The target is the DUF1488 domain-containing protein from Bradyrhizobium.

Target sequence: MDGFKIKIARIEIISPNERGEDLRLAFQFESDQTSFSLPVFLNSREFDDTEVVEVARSKLYEVFRQLCDQCKVWQLSDDERRKLASINARPAS

Starting binder sequence: RRRRRRIRRRLRRLRGDIGEVIDIFEELVEFINFDKFNEEDAALYVKISKLKEYLKSTGGASSDPELQREFAEFVRRLSRIIDRNQ

A model of the two together, with the target as the first chain:
Amino acid sequence: MDGFKIKIARIEIISPNERGEDLRLAFQFESDQTSFSLPVFLNSREFDDTEVVEVARSKLYEVFRQLCDQCKVWQLSDDERRKLASINARPAS
Amino acid sequence: RRRRRRIRRRLRRLRGDIGEVIDIFEELVEFINFDKFNEEDAALYVKISKLKEYLKSTGGASSDPELQREFAEFVRRLSRIIDRNQ
Repeated sequence: MDGFKIKIARIEIISPNERGEDLRLAFQFESDQTSFSLPVFLNSREFDDTEVVEVARSKLYEVFRQLCDQCKVWQLSDDERRKLASINARPAS
Repeated sequence: RRRRRRIRRRLRRLRGDIGEVIDIFEELVEFINFDKFNEEDAALYVKISKLKEYLKSTGGASSDPELQREFAEFVRRLSRIIDRNQ
């Protein structure tokens, strides 16, 4: 199975933080490779209540976009992958 | 679930005790499965939560009785949403 199952585990009203954010949405992400939770904080005065999930998802997209850009330099080239595989291979002696 | 049935019976017999409605709301929250909420359900939940905080901050007694009735009706609606999302 490729990809993540994504769901909202919780929506909470919280005391406003320094940016005035009073809503916390906890998203749960699950795949074959990993599982994690990520909170999204929103200022409920900046949107209509009917938009709460849409705004949270848009904010998540921006987080993942930035992380993807930052992690691009971590990719191994095909040559680098081959070199690492040869280091781990043991010669039949 | 039997616990949810007891909560719904309490809601039906309420006669305007806003403190008890707030307690019932907080018990109902334990049964919410948010990944089955559509956007309208989530919006309702946020509205209920904001109204609860307002009523708590004003002591309930200083609030318009219409707002107290509205809050109780929203809590009844939430209970029905939870039941249909079983």

All structures and binding outcomes here were computed, and none was measured.

The first variant combined E39F and E53M, both in the binder's third helix. E39 formed a salt bridge with target R57, while E53 only grazed target I13. With the pair in place, modelled binding fell sharply relative to the starting design, which served as the template, the best design so far. No reliable bound pose emerged. Losing the salt bridge may have contributed, but the effects of the two mutations could not be separated.

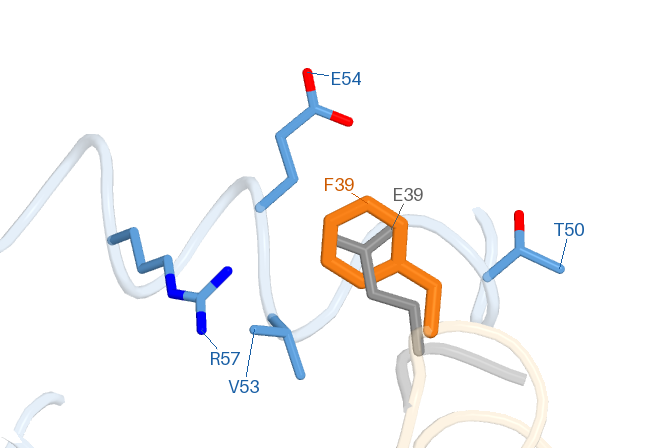
Binder E39F near target T50, V53, E54 and R57, with the old side chain in gray, the new one in orange and target residues in blue. In every panel, a dashed line is a polar contact in that particular model; the text goes by what most predictions agree on, which may be fewer bonds.

K50M, on the same helix, replaced a lysine that paired with target D49. Under this mutation, predicted affinity moved steeply downward, and the binder could not be placed with confidence. Methionine has much of lysine's length and flexibility but no charge, so the likely cost was leaving the target's aspartate without its partner.

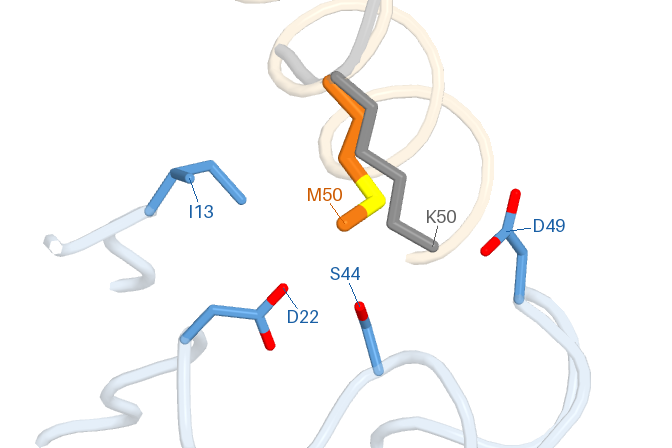
Binder K50M with target I13, D22, S44 and D49.

A43L enlarged a third-helix alanine that lay against target D49 and T50. The mutation left computed binding far below the template's, with no dependable pose. An alanine in direct contact suggests that the two backbones approach closely, and a branched leucine may simply have held them apart.

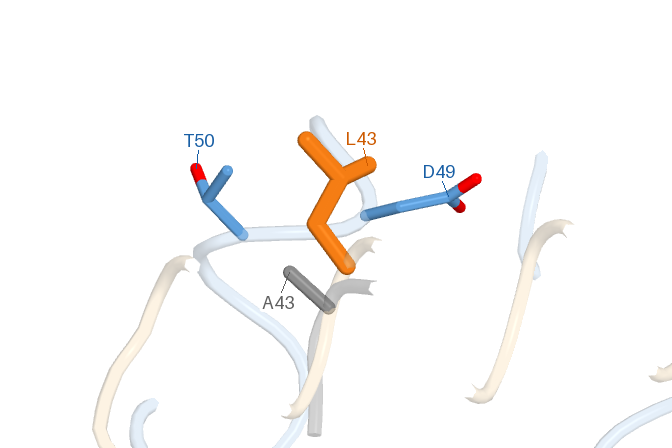
Binder A43L beside target D49 and T50.

D35V altered the loop preceding that helix, where D35 rested on target K7 and made a backbone-to-backbone hydrogen bond with I8 in a target strand. Predicted affinity was greatly diminished, and the variant found no convincing position on the target. Valine can make the same backbone bond in principle, but its branching may have disfavored the loop's shape, and it offered no negative charge to the neighboring lysine.

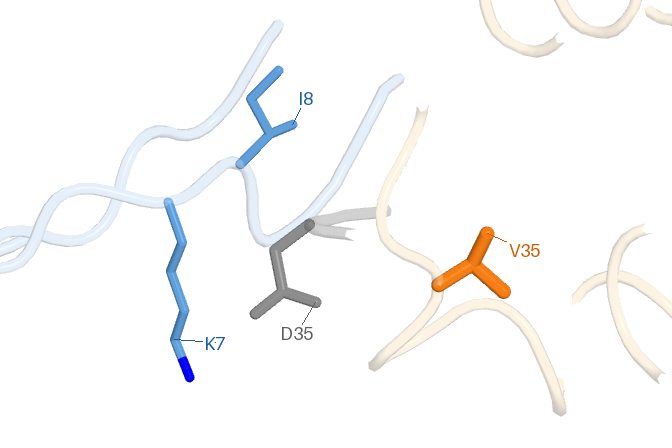
Binder D35V by target K7 and I8, with the variant superimposed on the earlier design's pose.

A43E put a glutamate in place of the alanine facing target D49 and T50. Set against the template, this variant was far inferior in predicted binding, and its placement was uncertain. An acid beside the target's aspartate would be unwelcome, but since neutral leucine had also fared badly, size was the simpler common explanation.

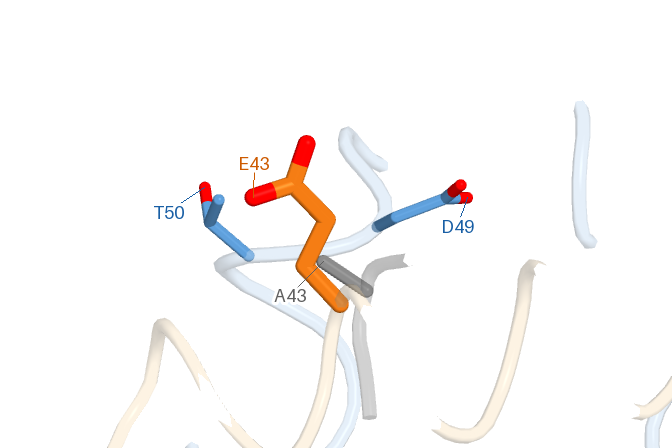
Binder A43E beside target D49 and T50.

E53F changed the third-helix glutamate that just brushed target I13. With this mutation, modelled binding rose. The phenylalanine lay across target I13, I14 and S15, where a strand runs into a loop, and probably helped by covering nonpolar surface that a carboxylate suited poorly. Elsewhere, binder D35 still hydrogen-bonded to the backbone of target I8, though no longer through its own backbone, and binder E39 now leaned on target T50, near the like-charged E54. This variant became the template.

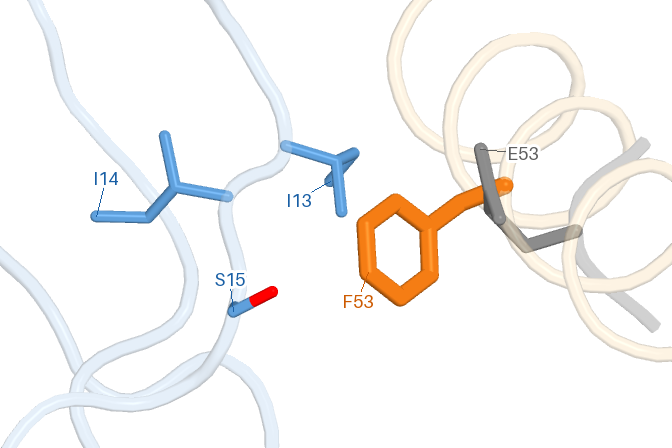
Binder E53F with target I13, I14 and S15.

Y45M replaced a third-helix tyrosine that both pressed against target I11 and hydrogen-bonded to its backbone. Under this mutation, computed affinity dropped a long way. Methionine kept the nonpolar contact but lost the hydrogen bond, and the bonds from binder D35 to target I8 and from binder K50 to target S44 disappeared too. New contacts did not compensate: binder E26 formed a salt bridge with target R10, and binder S49 reached target E12 and the I11 backbone. The tyrosine's rigid ring and hydroxyl had probably helped hold the binder in register along the strand.

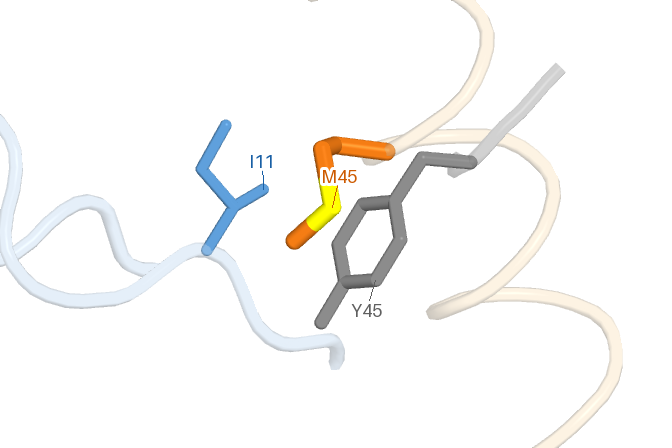
Binder Y45M against target I11.

E39S shortened and neutralized the glutamate that touched target T50 and sat close to target E54. It put predicted binding well below the template's. Serine kept the T50 contact and removed the apparent repulsion, but the hydrogen bonds from binder D35 to target I8 and from binder K50 to target S44 were again lost. The local contacts did not explain so large a fall, and relieving a like-charge pairing was evidently no guarantee of a gain.

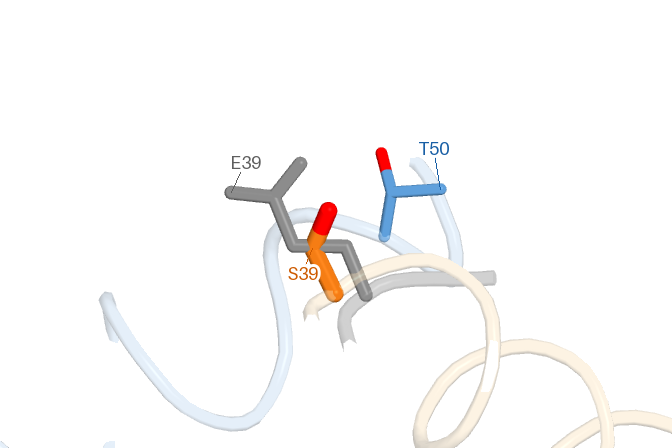
Binder E39S beside target T50.

The next variant paired F34Y with K47R. In the binder's loop, F34 lay along target I8, A9, R10 and I11, while K47 in the third helix made only glancing contact with target D49. Predicted affinity was severely reduced, and no trustworthy pose remained. Both mutations were chemically conservative, and this variant alone could not show which was responsible.

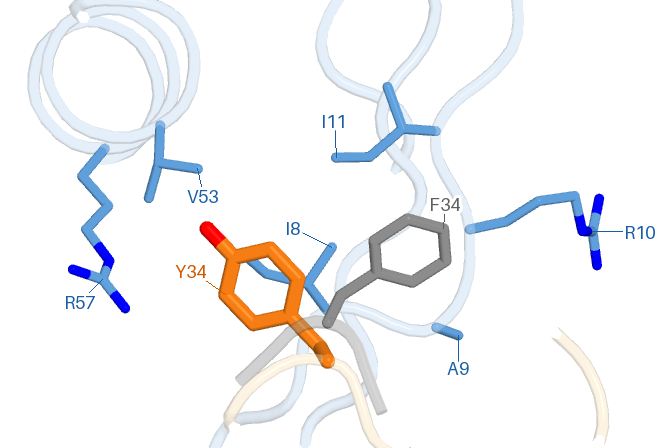
Binder F34Y with target I8, A9, R10, I11, V53 and R57, the variant being overlaid on the earlier design's pose.

K47R was then combined with K50F. Binder K47 skimmed target D49, whereas K50 in this template lay against target I13, hydrogen-bonded to S44 and formed the salt bridge with D49. Compared with the template, the variant was much weaker in computed binding and had no well-defined pose. Phenylalanine could supply neither polar interaction, which fitted the K50M result, although a contribution from K47R could not be excluded.

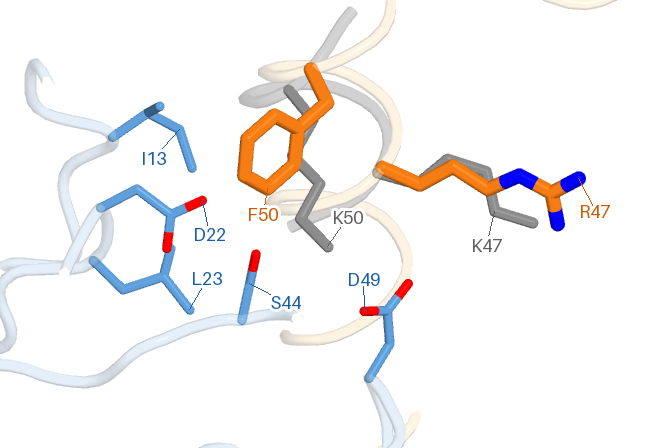
Binder K50F and K47R with target I13, D22, L23, S44 and D49.

F34Y on its own added just a hydroxyl to the ring covering target I8 through I11. Modelled binding dropped heavily, again without a reliable pose. This mutation was therefore enough to account for the loss when it was paired with K47R. Perhaps the hydroxyl was hard to accommodate in the way this template sat on the strand, but there were no contacts to confirm that.

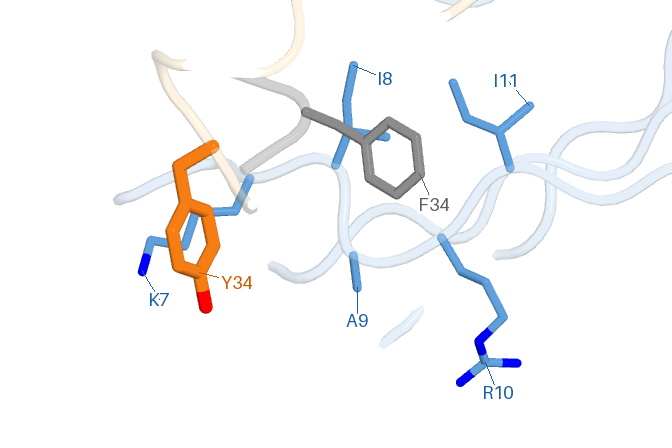
Binder F34Y with target K7, I8, A9, R10 and I11, shown with the variant placed on the earlier design's pose.

A42T and Q68I came together. A42, in the third helix, lightly touched target V52 and V53, and Q68, in the fourth, had no consistent contact with the target. Under the pair, predicted affinity moved upward. The threonine made light contact with target I11, D49, V52 and V53, binder I68 stayed clear of the target, and binder V46 ceased to lean on target V52. Threonine might have filled a small gap, or isoleucine might have steadied the binder's fold, but neither was tested alone. Both were carried forward in the new template.

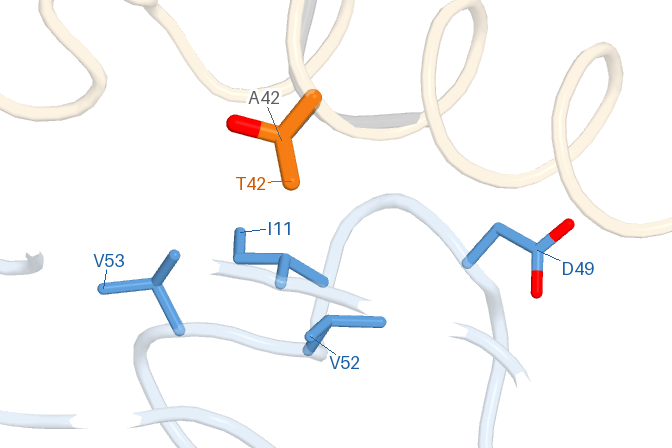
Binder A42T among target I11, D49, V52 and V53.

A43H placed an imidazole ring where alanine met target D49 and T50. This left computed binding far short of the template's. Histidine still touched both residues, but binder E39 lost its contact with target T50, as though the larger side chain had eased the helix away. Nonpolar, acidic and aromatic replacements had now all been costly, pointing to a lack of room.

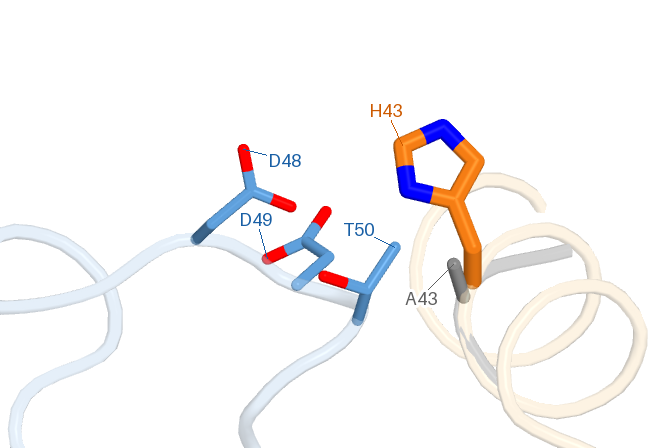
Binder A43H near target D48, D49 and T50.

R13G removed an arginine side chain from the binder's first helix, where it had no lasting contact with the target. Predicted affinity was essentially retained. Glycine made no contact either, as expected for a position outside the interface. Any cost to helix stability did not show in the outcome, and the template kept its arginine.

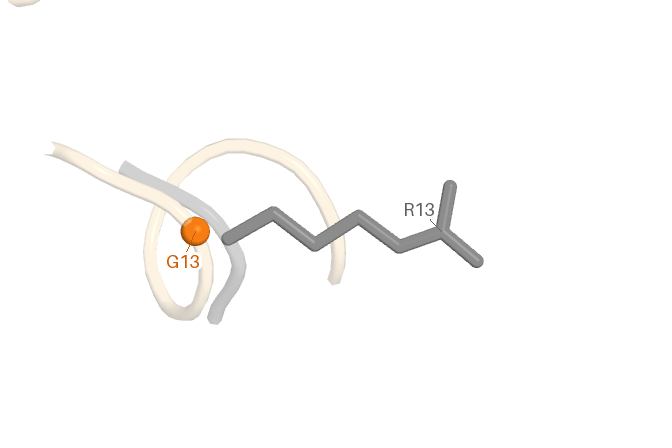
Binder R13G, with no target residue near enough to be drawn.

F34Y was tried again, now on the template carrying A42T and Q68I, where the phenylalanine still covered target I8 through I11. Set against that template, its predicted binding was about the same. Tyrosine kept all of those contacts, and binder T42 settled more firmly onto target V52. The hydroxyl was thus not inherently incompatible with the site, and the newer template may have been secure enough to absorb it. With no clear gain, F34 stayed.

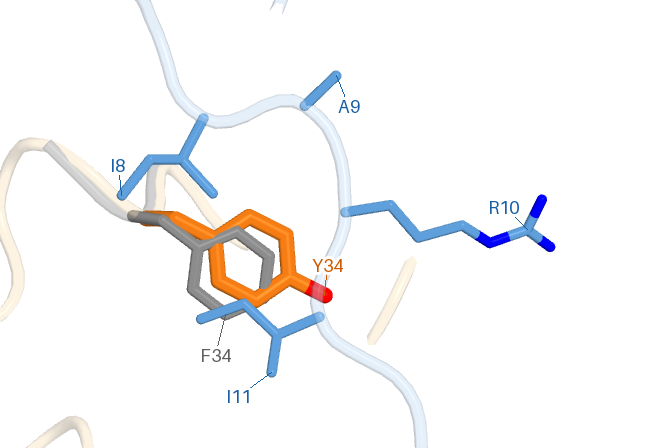
Binder F34Y along target I8, A9, R10 and I11.

E39D was paired with K50L. Binder E39 touched target T50 near E54, and binder K50 engaged target I13, S44 and D49. With these two mutations, modelled binding fell markedly. Aspartate kept the T50 contact, leucine kept the I13 contact and binder T42 closed onto target V52, but the hydrogen bond to S44 and the salt bridge to D49 were gone. Losing the lysine's charged tip would fit every replacement at that position, though shortening residue 39 had also been costly before and may have shared the blame.

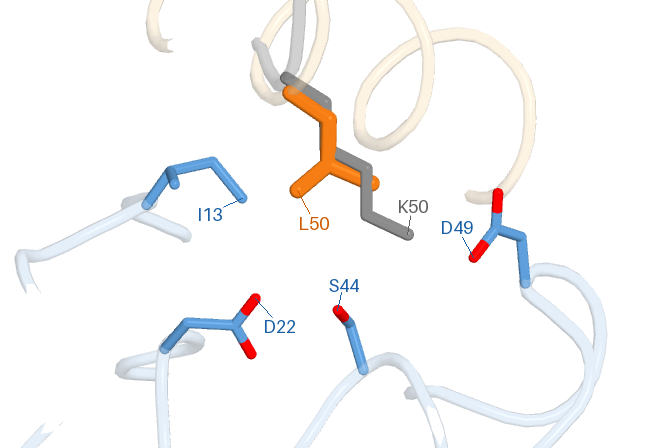
Binder K50L with target I13, D22, S44 and D49.

G19R, in the binder's second helix, was combined with S57Q in the third; neither original residue made steady contact with the target. Under these mutations, computed affinity scarcely moved. The longer side chains found no regular partners on the target, which probably explains the lack of effect, and neither mutation was kept.

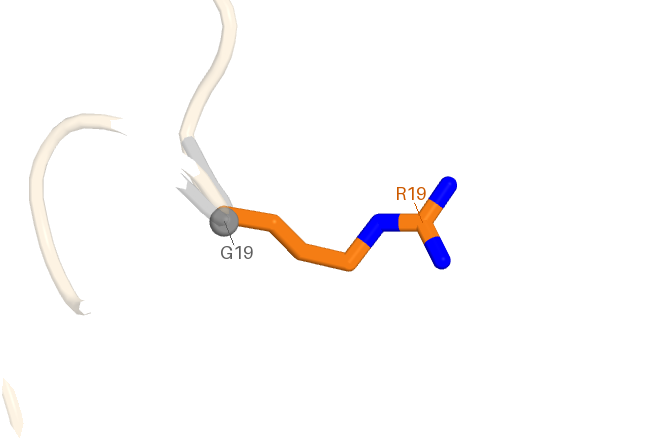
Binder G19R, which has no target residue close enough to show.

The best design overall carried E53F, A42T and Q68I. It was predicted to bind far better than the starting design, with a confidently modelled interface.

Final binder sequence: RRRRRRIRRRLRRLRGDIGEVIDIFEELVEFINFDKFNEEDTALYVKISKLKFYLKSTGGASSDPELIREFAEFVRRLSRIIDRNQ

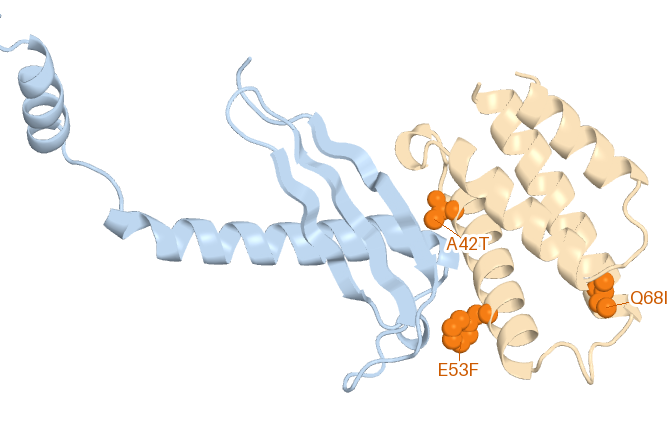
The whole final complex, with the target in pale blue, the binder in pale orange and side chains that differ from the start as orange spheres.

The predictions favored a binder whose loop and third helix covered the target's K7 to S15 stretch and the helical surface around D49 and T50. Along that stretch, they favored an aromatic ring at binder position 34, with phenylalanine the safer choice, aspartate at 35 to bond to the target's I8 backbone, and tyrosine at 45 to both cover and hydrogen-bond to target I11. Binder S49 rested on target I13, and phenylalanine at 53 extended that cover to I14 and S15, giving the only predicted gain traceable to a single mutation.

On the helical side, the predictions favored alanine at binder position 43, lysine at 50 to reach target S44 and D49, and glutamate at 39 despite the nearby target E54. Binder V46 added contact with target D49, while T42 and I68 were supported only as a pair. The changes to avoid were added bulk at 43, a shorter side chain at 39, and nonpolar replacements that stripped the polar groups from 35, 45 or 50.